A binder for this site on bacterial methylglyoxal synthase faces a mixed chemical problem. The surface is mostly helical, with hydrophobic side chains lying among charged and polar ones. Covering the greasy parts also displaces water from their polar neighbours, which then need new partners.

Target sequence: MDKKKRIALIAHDRRKRDLLEWVSFNLGTLSKHELYATGTTGALLQEKLGLKVHRLKSGPLGGDQQIGAMIAEGKIDVLIFFWDPLEPQAHDVDVKALIRIATVYNIPVAITRSTADFLISSPLMNDVYEKIQIDYEEELERRIRKVVEGEEEET

The starting design, a 63-residue minibinder with three helices: QEDRDEELADLVERILRLFEDFDDYTEEEKEELRRLLEALRNGEITLEEYEEYYRRWYYRRRR

Structure prediction before any mutation:
Amino acid sequence: MDKKKRIALIAHDRRKRDLLEWVSFNLGTLSKHELYATGTTGALLQEKLGLKVHRLKSGPLGGDQQIGAMIAEGKIDVLIFFWDPLEPQAHDVDVKALIRIATVYNIPVAITRSTADFLISSPLMNDVYEKIQIDYEEELERRIRKVVEGEEEET
Amino acid sequence: QEDRDEELADLVERILRLFEDFDDYTEEEKEELRRLLEALRNGEITLEEYEEYYRRWYYRRRR
Repeated sequence: MDKKKRIALIAHDRRKRDLLEWVSFNLGTLSKHELYATGTTGALLQEKLGLKVHRLKSGPLGGDQQIGAMIAEGKIDVLIFFWDPLEPQAHDVDVKALIRIATVYNIPVAITRSTADFLISSPLMNDVYEKIQIDYEEELERRIRKVVEGEEEET
Repeated sequence: QEDRDEELADLVERILRLFEDFDDYTEEEKEELRRLLEALRNGEITLEEYEEYYRRWYYRRRR
């Protein structure tokens, strides 16, 4: 990933105040990068801090899914997601989906403020970072060819 | 240069308003933040120096 990172910012409603505070204190690093946010989080960052943020859909309207797709396309380099562990429990699926796709593509992920602090303060945030990536697409394409051509799986 | 100075001044003002809305900061803490943000606005410190100061200050103010 390049020196200028593409950073996705997401917060559940009760975590939005914490995210605002965290962003306001980390502008020395964040101002060097491109910021993406779900619609309500993005609106809040723009309204309160005047930040240049690429606003996606709100969470209920598919913003998390847009971020997941952007991760899969190599268009997001860092995921910062202040989720609410005390919210009743439909959110667990959304959090798991984003963590799964971020794991597949091996991008840095912070789901706690403490992890976000360690991540944003890293020298790697301001430098080229060549992450290790497994070529899952080539492996899956080989398996697809076996299915389409009628070849049997080996054991 | 002048565009950056205007953007920085606007940013500082927005951050100051944000902290005035927070109930969990004492007036002494807000005053210290005002001095820090004014130093940033005046070019006495950089955004990086502001960020480093925050990390030392925020996690130690609980003493």

All structures and binding outcomes here come from computation, not measurement. Each candidate carries mutations to the running best binder, initially the starting design.

## Candidate 1

Q: Binder Ile15 rests on target Ser24, and binder Phe22 on target Arg17 and Glu21. How does predicted affinity change with I15Y and F22Q?

A: It falls sharply, and no reliable complex emerges. Crowding at 15 or lost ring packing at 22 could be responsible.

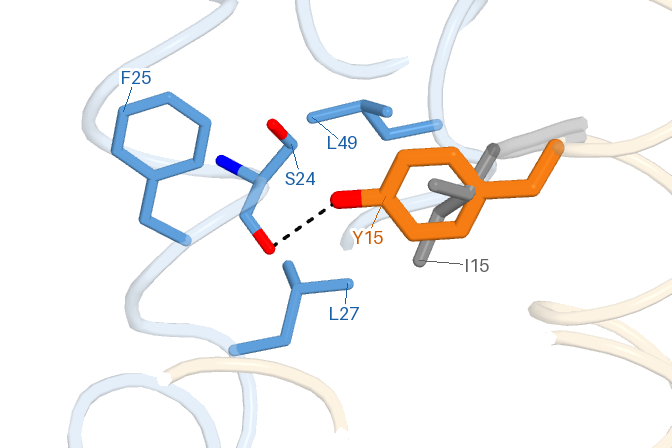
I15Y near target Ser24, Phe25 and Leu27, with the old side chain gray, the new one orange and target residues blue. Each close-up shows one of several predicted models, with close polar atoms joined by dashes; only those that persist from model to model count as bonds in the text.

## Candidate 2

Q: Binder Leu18 contacts target Leu20, and binder Glu48 forms a salt bridge with target Lys32. If I introduce L18A and E48A, does predicted binding go down?

A: Yes, it drops. Ala18 only grazes target Lys48 and Leu49, and Ala48 makes no lasting contact. Despite some new packing elsewhere, hydrogen bonds to the target backbone at Glu47 and Ser24 disappear. Alanine seems too small for either job.

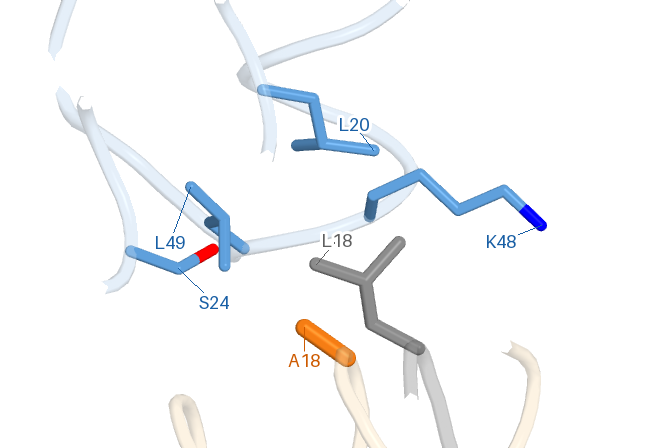
L18A near target Leu20, Lys48 and Leu49.

## Candidate 3

Q: Binder Arg14 hydrogen-bonds to target Glu47's backbone and lies along Lys48, Leu49 and Gly50; binder Glu7 has no steady partner. Suppose E7N and R14Y are introduced. What happens to binding?

A: It is predicted to weaken greatly, leaving the binder's placement uncertain. Tyrosine probably cannot reproduce arginine's flexible reach to the backbone.

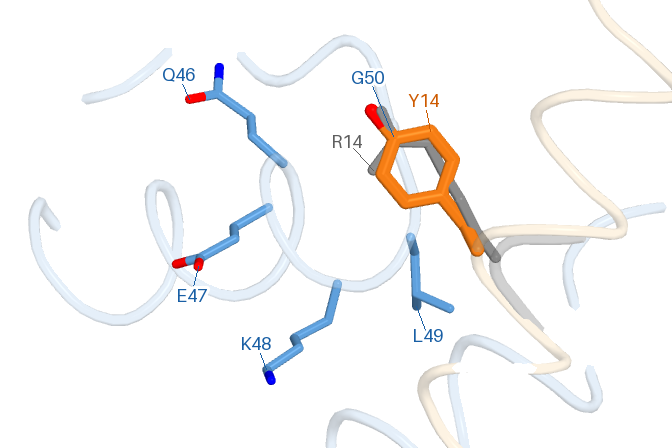
R14Y beside target Glu47 through Gly50.

## Candidate 4

Q: Binder Leu18 touches target Leu20, while binder Asp24 pairs with target Arg17. What change in predicted affinity follows L18F and D24Q?

A: It falls, with no dependable structure to inspect. Neutral glutamine cannot keep the salt bridge, and phenylalanine may fit leucine's space poorly.

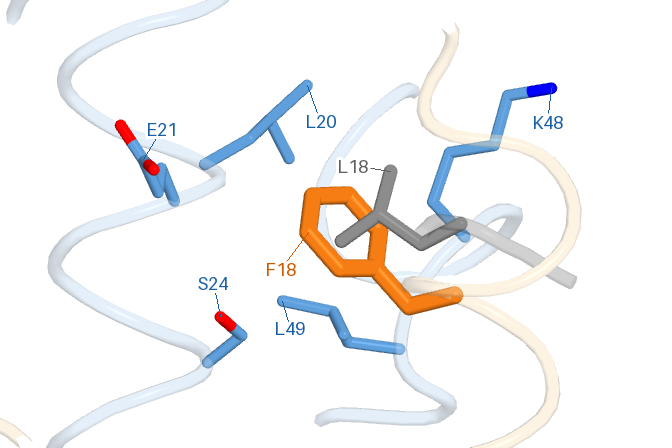
L18F near target Leu20, Ser24 and Leu49.

## Candidate 5

Q: Binder Glu48 pairs with target Lys32; binder Tyr50 meets target Phe25 and hydrogen-bonds to Ser24's backbone. If I introduce E48V and Y50R, does modelled binding go down?

A: Yes, it drops. Arg50 keeps the hydrogen bond but loses the ring contact, and Val48 disengages. The missing salt bridge is a plausible cause.

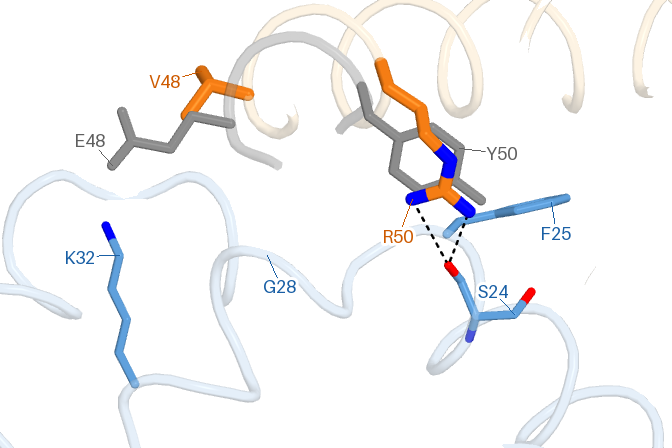
Y50R and E48V with target Ser24, Phe25 and Lys32.

## Candidate 6

Q: Binder Arg14 bonds to target Glu47's backbone, and binder Asp21 brushes target Lys48. Suppose we make R14I and D21E. How does binding respond?

A: It is expected to weaken, and the bound arrangement is unclear. Isoleucine's side chain cannot donate a hydrogen bond, which may matter more than lengthening the acid.

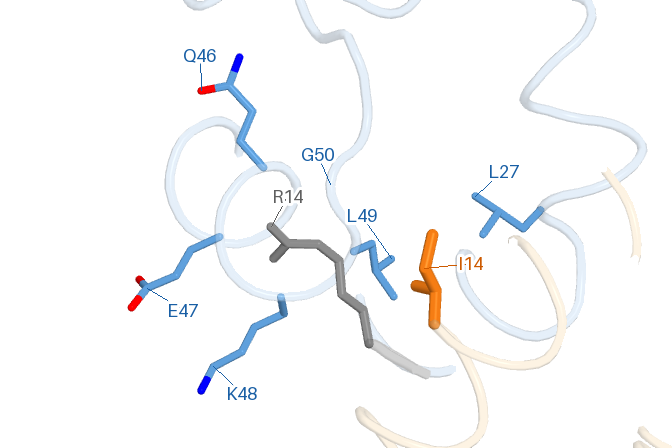
R14I beside target Glu47, Lys48 and Leu49.

## Candidate 7

Q: Binder Phe19 contacts target Phe25; binder Glu51 hydrogen-bonds to target Gly28 and Thr29. How do F19H and E51Q change predicted affinity?

A: It holds about steady, and the mutations are not kept. Both new residues preserve the old contacts, and binder Arg55 gains a hydrogen bond to target Ser121. Position 51 apparently can work without a charge.

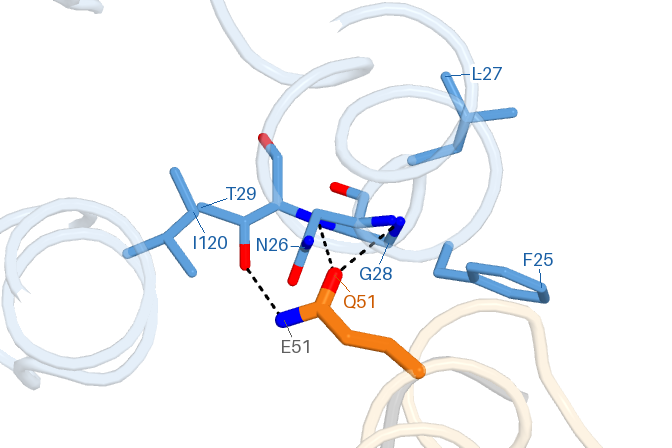
E51Q near target Asn26, Gly28 and Thr29.

## Candidate 8

Q: Binder Ile15 meets target Ser24, and binder Phe22 covers target Arg17 and Glu21. So if I introduce I15L and F22E, does predicted binding go down?

A: Yes, steeply, with no trustworthy placement. Replacing a ring with an acid beside target Glu21 looks more disruptive than exchanging similar hydrophobic residues.

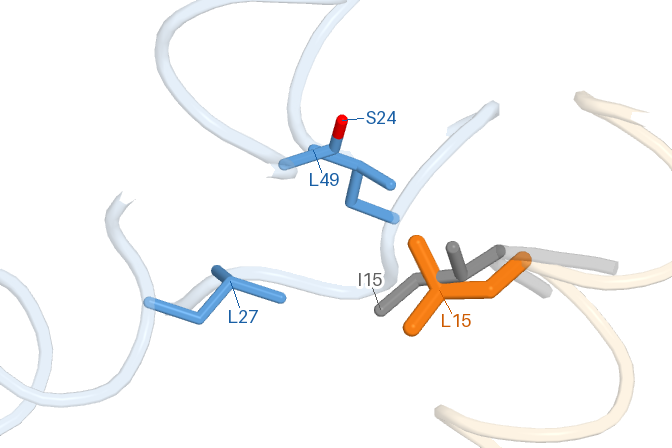
I15L among target Ser24, Leu27 and Leu49.

## Candidate 9

Q: Binder Leu11 leans on target Leu27, and binder Glu51 bonds to target Gly28 and Thr29. Suppose L11Y and E51H are introduced. What becomes of binding?

A: It is predicted to be much weaker, without a well-defined complex. Either ring may be too broad for its position.

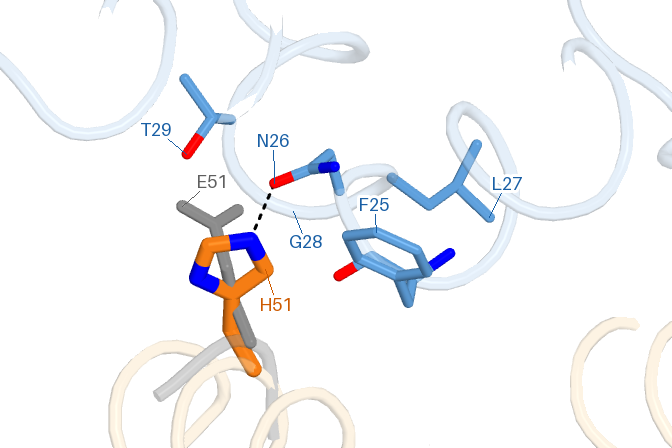
E51H beside target Asn26, Gly28 and Thr29.

## Candidate 10

Q: Binder Phe19 touches target Phe25, while binder Glu51 nestles against target Asn26 and Gly28. What do F19N and E51Y do to predicted affinity?

A: It falls a long way, and contacts cannot be assigned. Tyrosine may crowd the target backbone, while asparagine gives up hydrophobic surface.

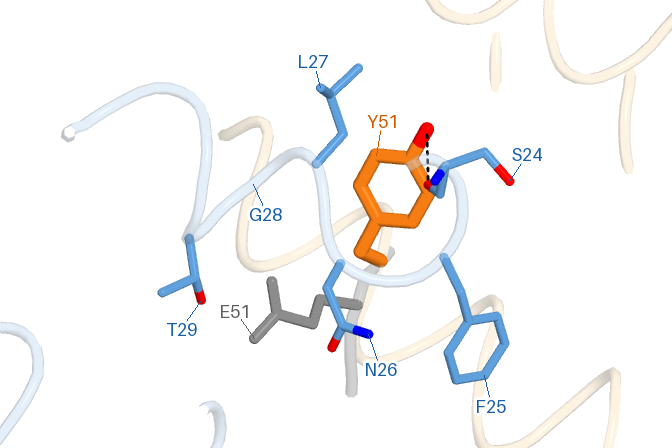
E51Y beside target Ser24 through Thr29.

## Candidate 11

Q: Binder Phe22 lies over target Arg17 and Glu21; binder Leu47 skims target Leu27, Gly28 and Ser31. If I introduce F22V and L47D, does computed binding go down?

A: Yes, it plunges, and no clear binding mode remains. Valine probably covers less than the ring does, and aspartate brings charge toward a greasy patch.

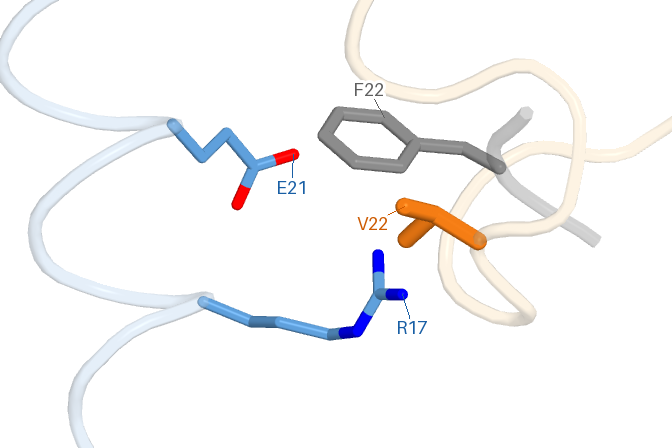
F22V facing target Arg17 and Glu21.

## Candidate 12

Q: Binder Tyr25 hydrogen-bonds to target Glu21, and binder Leu33 contacts target Phe25. Suppose we make Y25H and L33N. What happens to binding?

A: It is expected to weaken severely, with the geometry unresolved. Histidine may fall short of the glutamate, and asparagine may disturb hydrophobic packing.

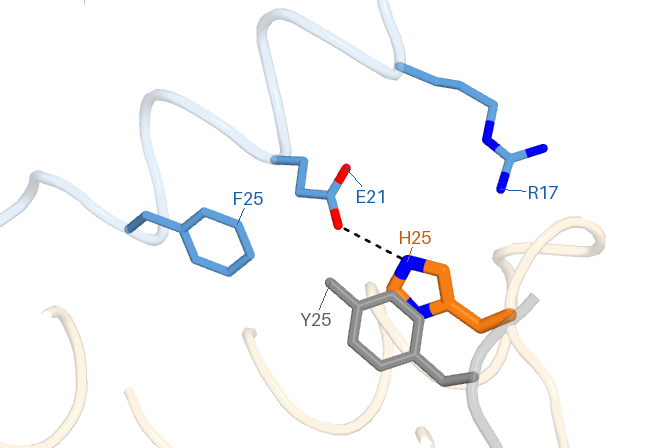
Y25H near target Arg17, Glu21 and Phe25.

## Candidate 13

Q: Binder Ile15 rests on target Ser24, and binder Glu51 bonds to target Gly28 and Thr29. How does predicted affinity change with I15L and E51D?

A: It rises, making this the running best. Binder Leu15 and Leu47 now press against target Leu27. Asp51 fits against target Phe25, Asn26 and Leu27, bonding to the backbone of Leu27 and Gly28, although binder Phe19 and Arg55 lose some packing.

The shorter acid plausibly suits backbone NH groups exposed near a helix's start, but neither mutation is tested alone. Leucine's acceptability here points to F22E as candidate 8's problem.

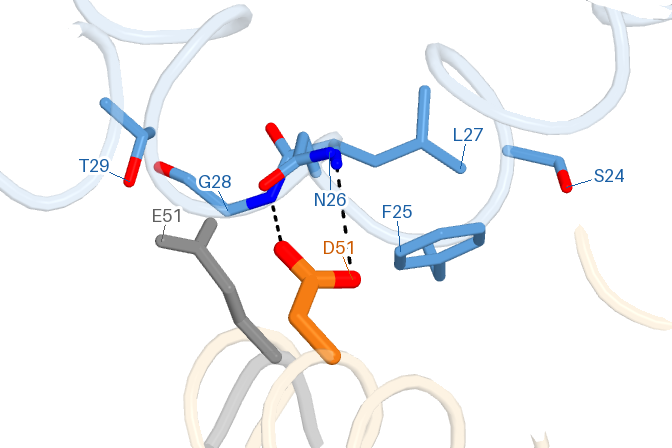
E51D beside target Phe25, Asn26, Leu27 and Gly28.

## Candidate 14

Q: Binder Arg14 bonds to target Glu47's backbone, while binder Phe19 now lacks a steady partner. If I introduce R14H and F19Y, does predicted binding go down?

A: Yes, it drops. His14 still lies along target Lys48 through Gly50 but loses the hydrogen bond, and Tyr19 merely brushes target Ser24. Packing alone seems insufficient at 14.

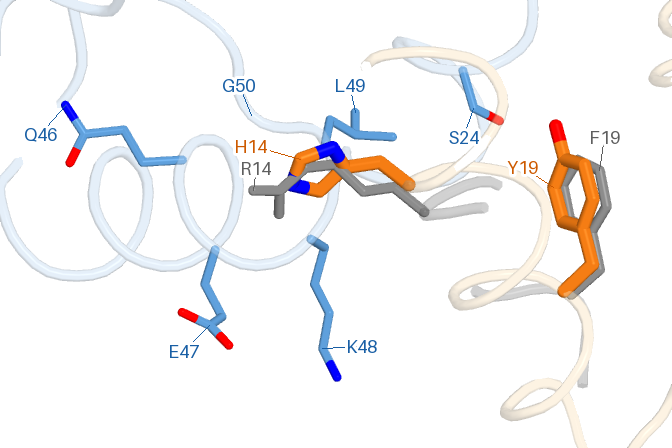
R14H and F19Y with target Ser24 and Glu47 through Gly50.

## Candidate 15

Q: Binder Asp51 bonds to the target backbone at Leu27 and Gly28; binder Tyr58 contacts target Glu21 and Arg113. Suppose D51Y and Y58N are introduced. How does binding fare?

A: It is predicted to weaken drastically, with no convincing complex. A ring at 51 again accompanies a large loss, though shrinking residue 58 may contribute.

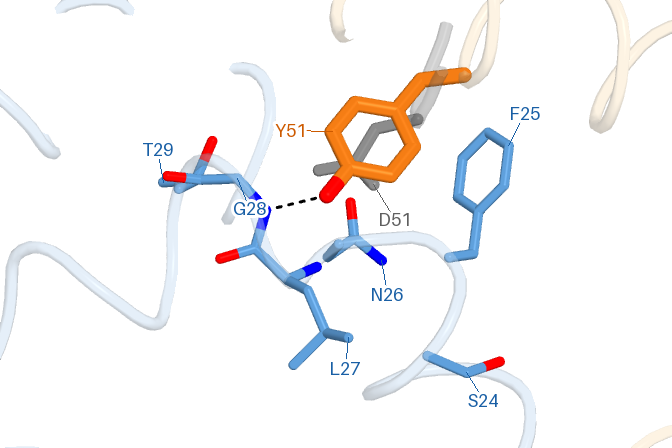
D51Y near target Asn26, Leu27 and Gly28.

## Candidate 16

Q: Binder Glu48 pairs with target Lys32; binder Tyr59 touches target Phe25 and hydrogen-bonds to Asp117. What change in predicted affinity follows E48R and Y59L?

A: It falls. Neither new residue holds a target contact, although binder Tyr58 gains a hydrogen bond to target Arg113. Arginine is probably repelled by the lysine, and leucine lacks tyrosine's hydroxyl.

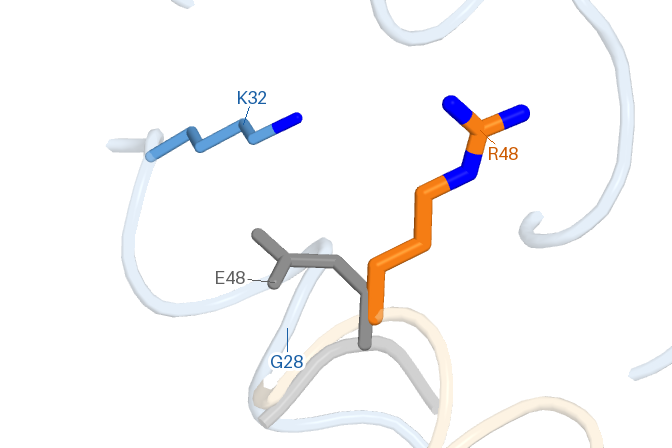
E48R near target Gly28 and Lys32.

## Candidate 17

Q: Binder Arg14 bonds to target Glu47's backbone; binder Arg55 lies on target Phe25 and bonds to Asn26. If I introduce R14M and R55Y, does modelled binding go down?

A: Yes, heavily, and the binder cannot be placed reliably. Losing flexible, positively charged hydrogen-bond donors may loosen both the first and third helices.

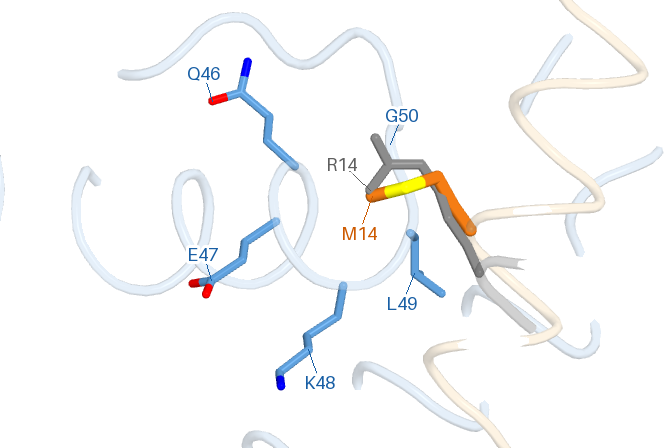
R14M beside target Gln46 through Gly50.

## Candidate 18

Q: Binder Glu48 touches target Gly28 and pairs with Lys32; binder Tyr54 covers target Ser24 and Phe25. Suppose we make E48D and Y54L. What happens to binding?

A: It is predicted to improve, and both mutations join the running best. Asp48 keeps the salt bridge, Leu54 contacts target Phe25, and binder Phe19 settles onto target Ser24 and Phe25. Smaller side chains may allow a closer fit while preserving the useful chemistry.

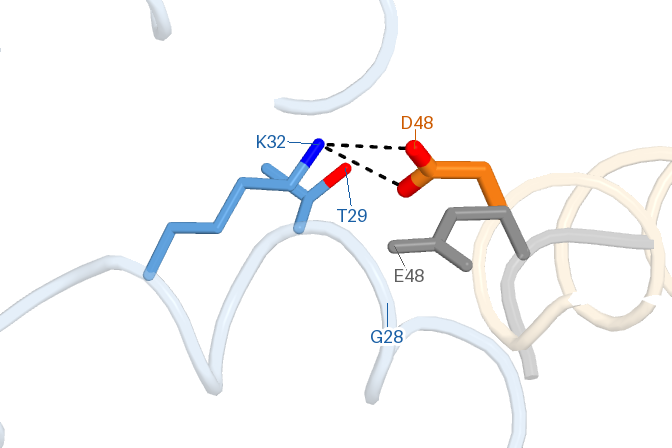
E48D near target Gly28, Thr29 and Lys32.

## Candidate 19

Q: Binder Tyr50 bonds to target Ser24's backbone; binder Arg55 bonds to target Asn26 and touches Ser121. How do Y50N and R55K change predicted affinity?

A: It rises, and both are kept. Asn50 has no steady target contact, while Lys55 retains the hydrogen bond and lies against target Phe25. Binder Asp51 trades a backbone bond to target Thr29 for packing against Phe25 and Leu27, and binder Tyr59 bonds to target Asp117. These adjustments may outweigh the lost bonds, though neither mutation can be credited alone.

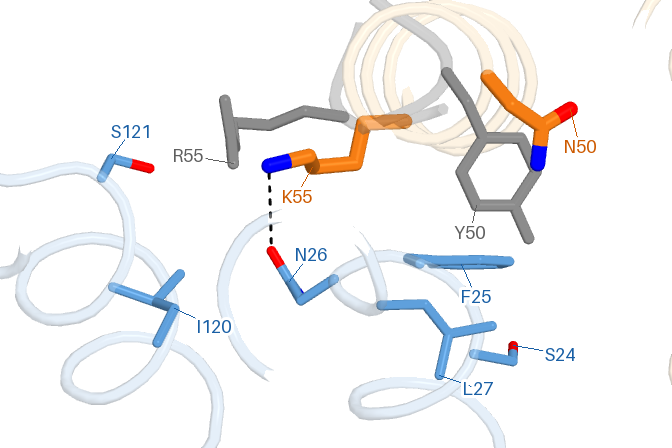
R55K and Y50N with target Ser24, Phe25, Asn26 and Ser121.

## What this target wants

Candidate 19 is the best overall. It carries I15L, E48D, Y50N, E51D, Y54L and R55K, has a confidently modelled interface, and is predicted to bind far better than the start.

Final sequence: QEDRDEELADLVERLLRLFEDFDDYTEEEKEELRRLLEALRNGEITLDENDEYLKRWYYRRRR

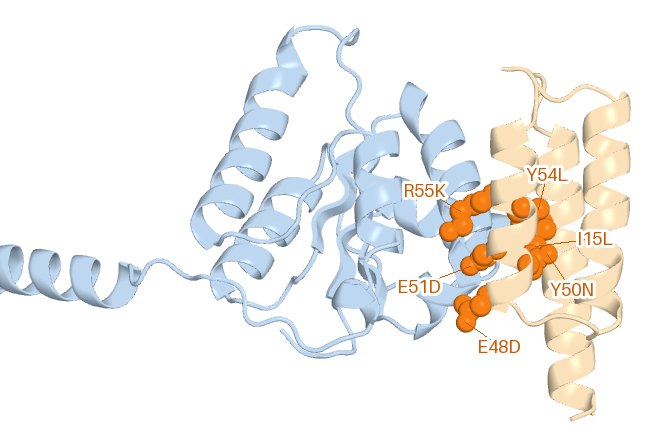
The final complex, with the target pale blue, the binder pale orange and side chains that differ from the start as orange spheres.

The predictions favor a hydrophobic centre: binder leucines at 11, 15 and 47 around target Leu27, binder Leu18 against target Leu20, and binder Phe19, Leu54 and Tyr58 around target Phe25. In the binder's loop, they favor Phe22 across target Arg17 and Glu21, with binder Tyr25 bonding to that glutamate.

Around this centre, they favor polar groups of suitable reach. Binder Arg14 reaches target Glu47's backbone, and the short binder Asp51 meets the target backbone at Leu27 and Gly28. Binder Lys55 and Tyr59 hydrogen-bond to target Asn26 and Asp117, respectively. Binder aspartates at 21, 24 and 48 pair with target Lys48, Arg17 and Lys32, in that order. Position 50 apparently needs no target contact.

Because mutations come in pairs, individual preferences remain inferences. Still, the predictions argue against replacing binder Arg14 or Phe22, putting a ring at 51, removing the acid at 48, or markedly changing the size of residue 18.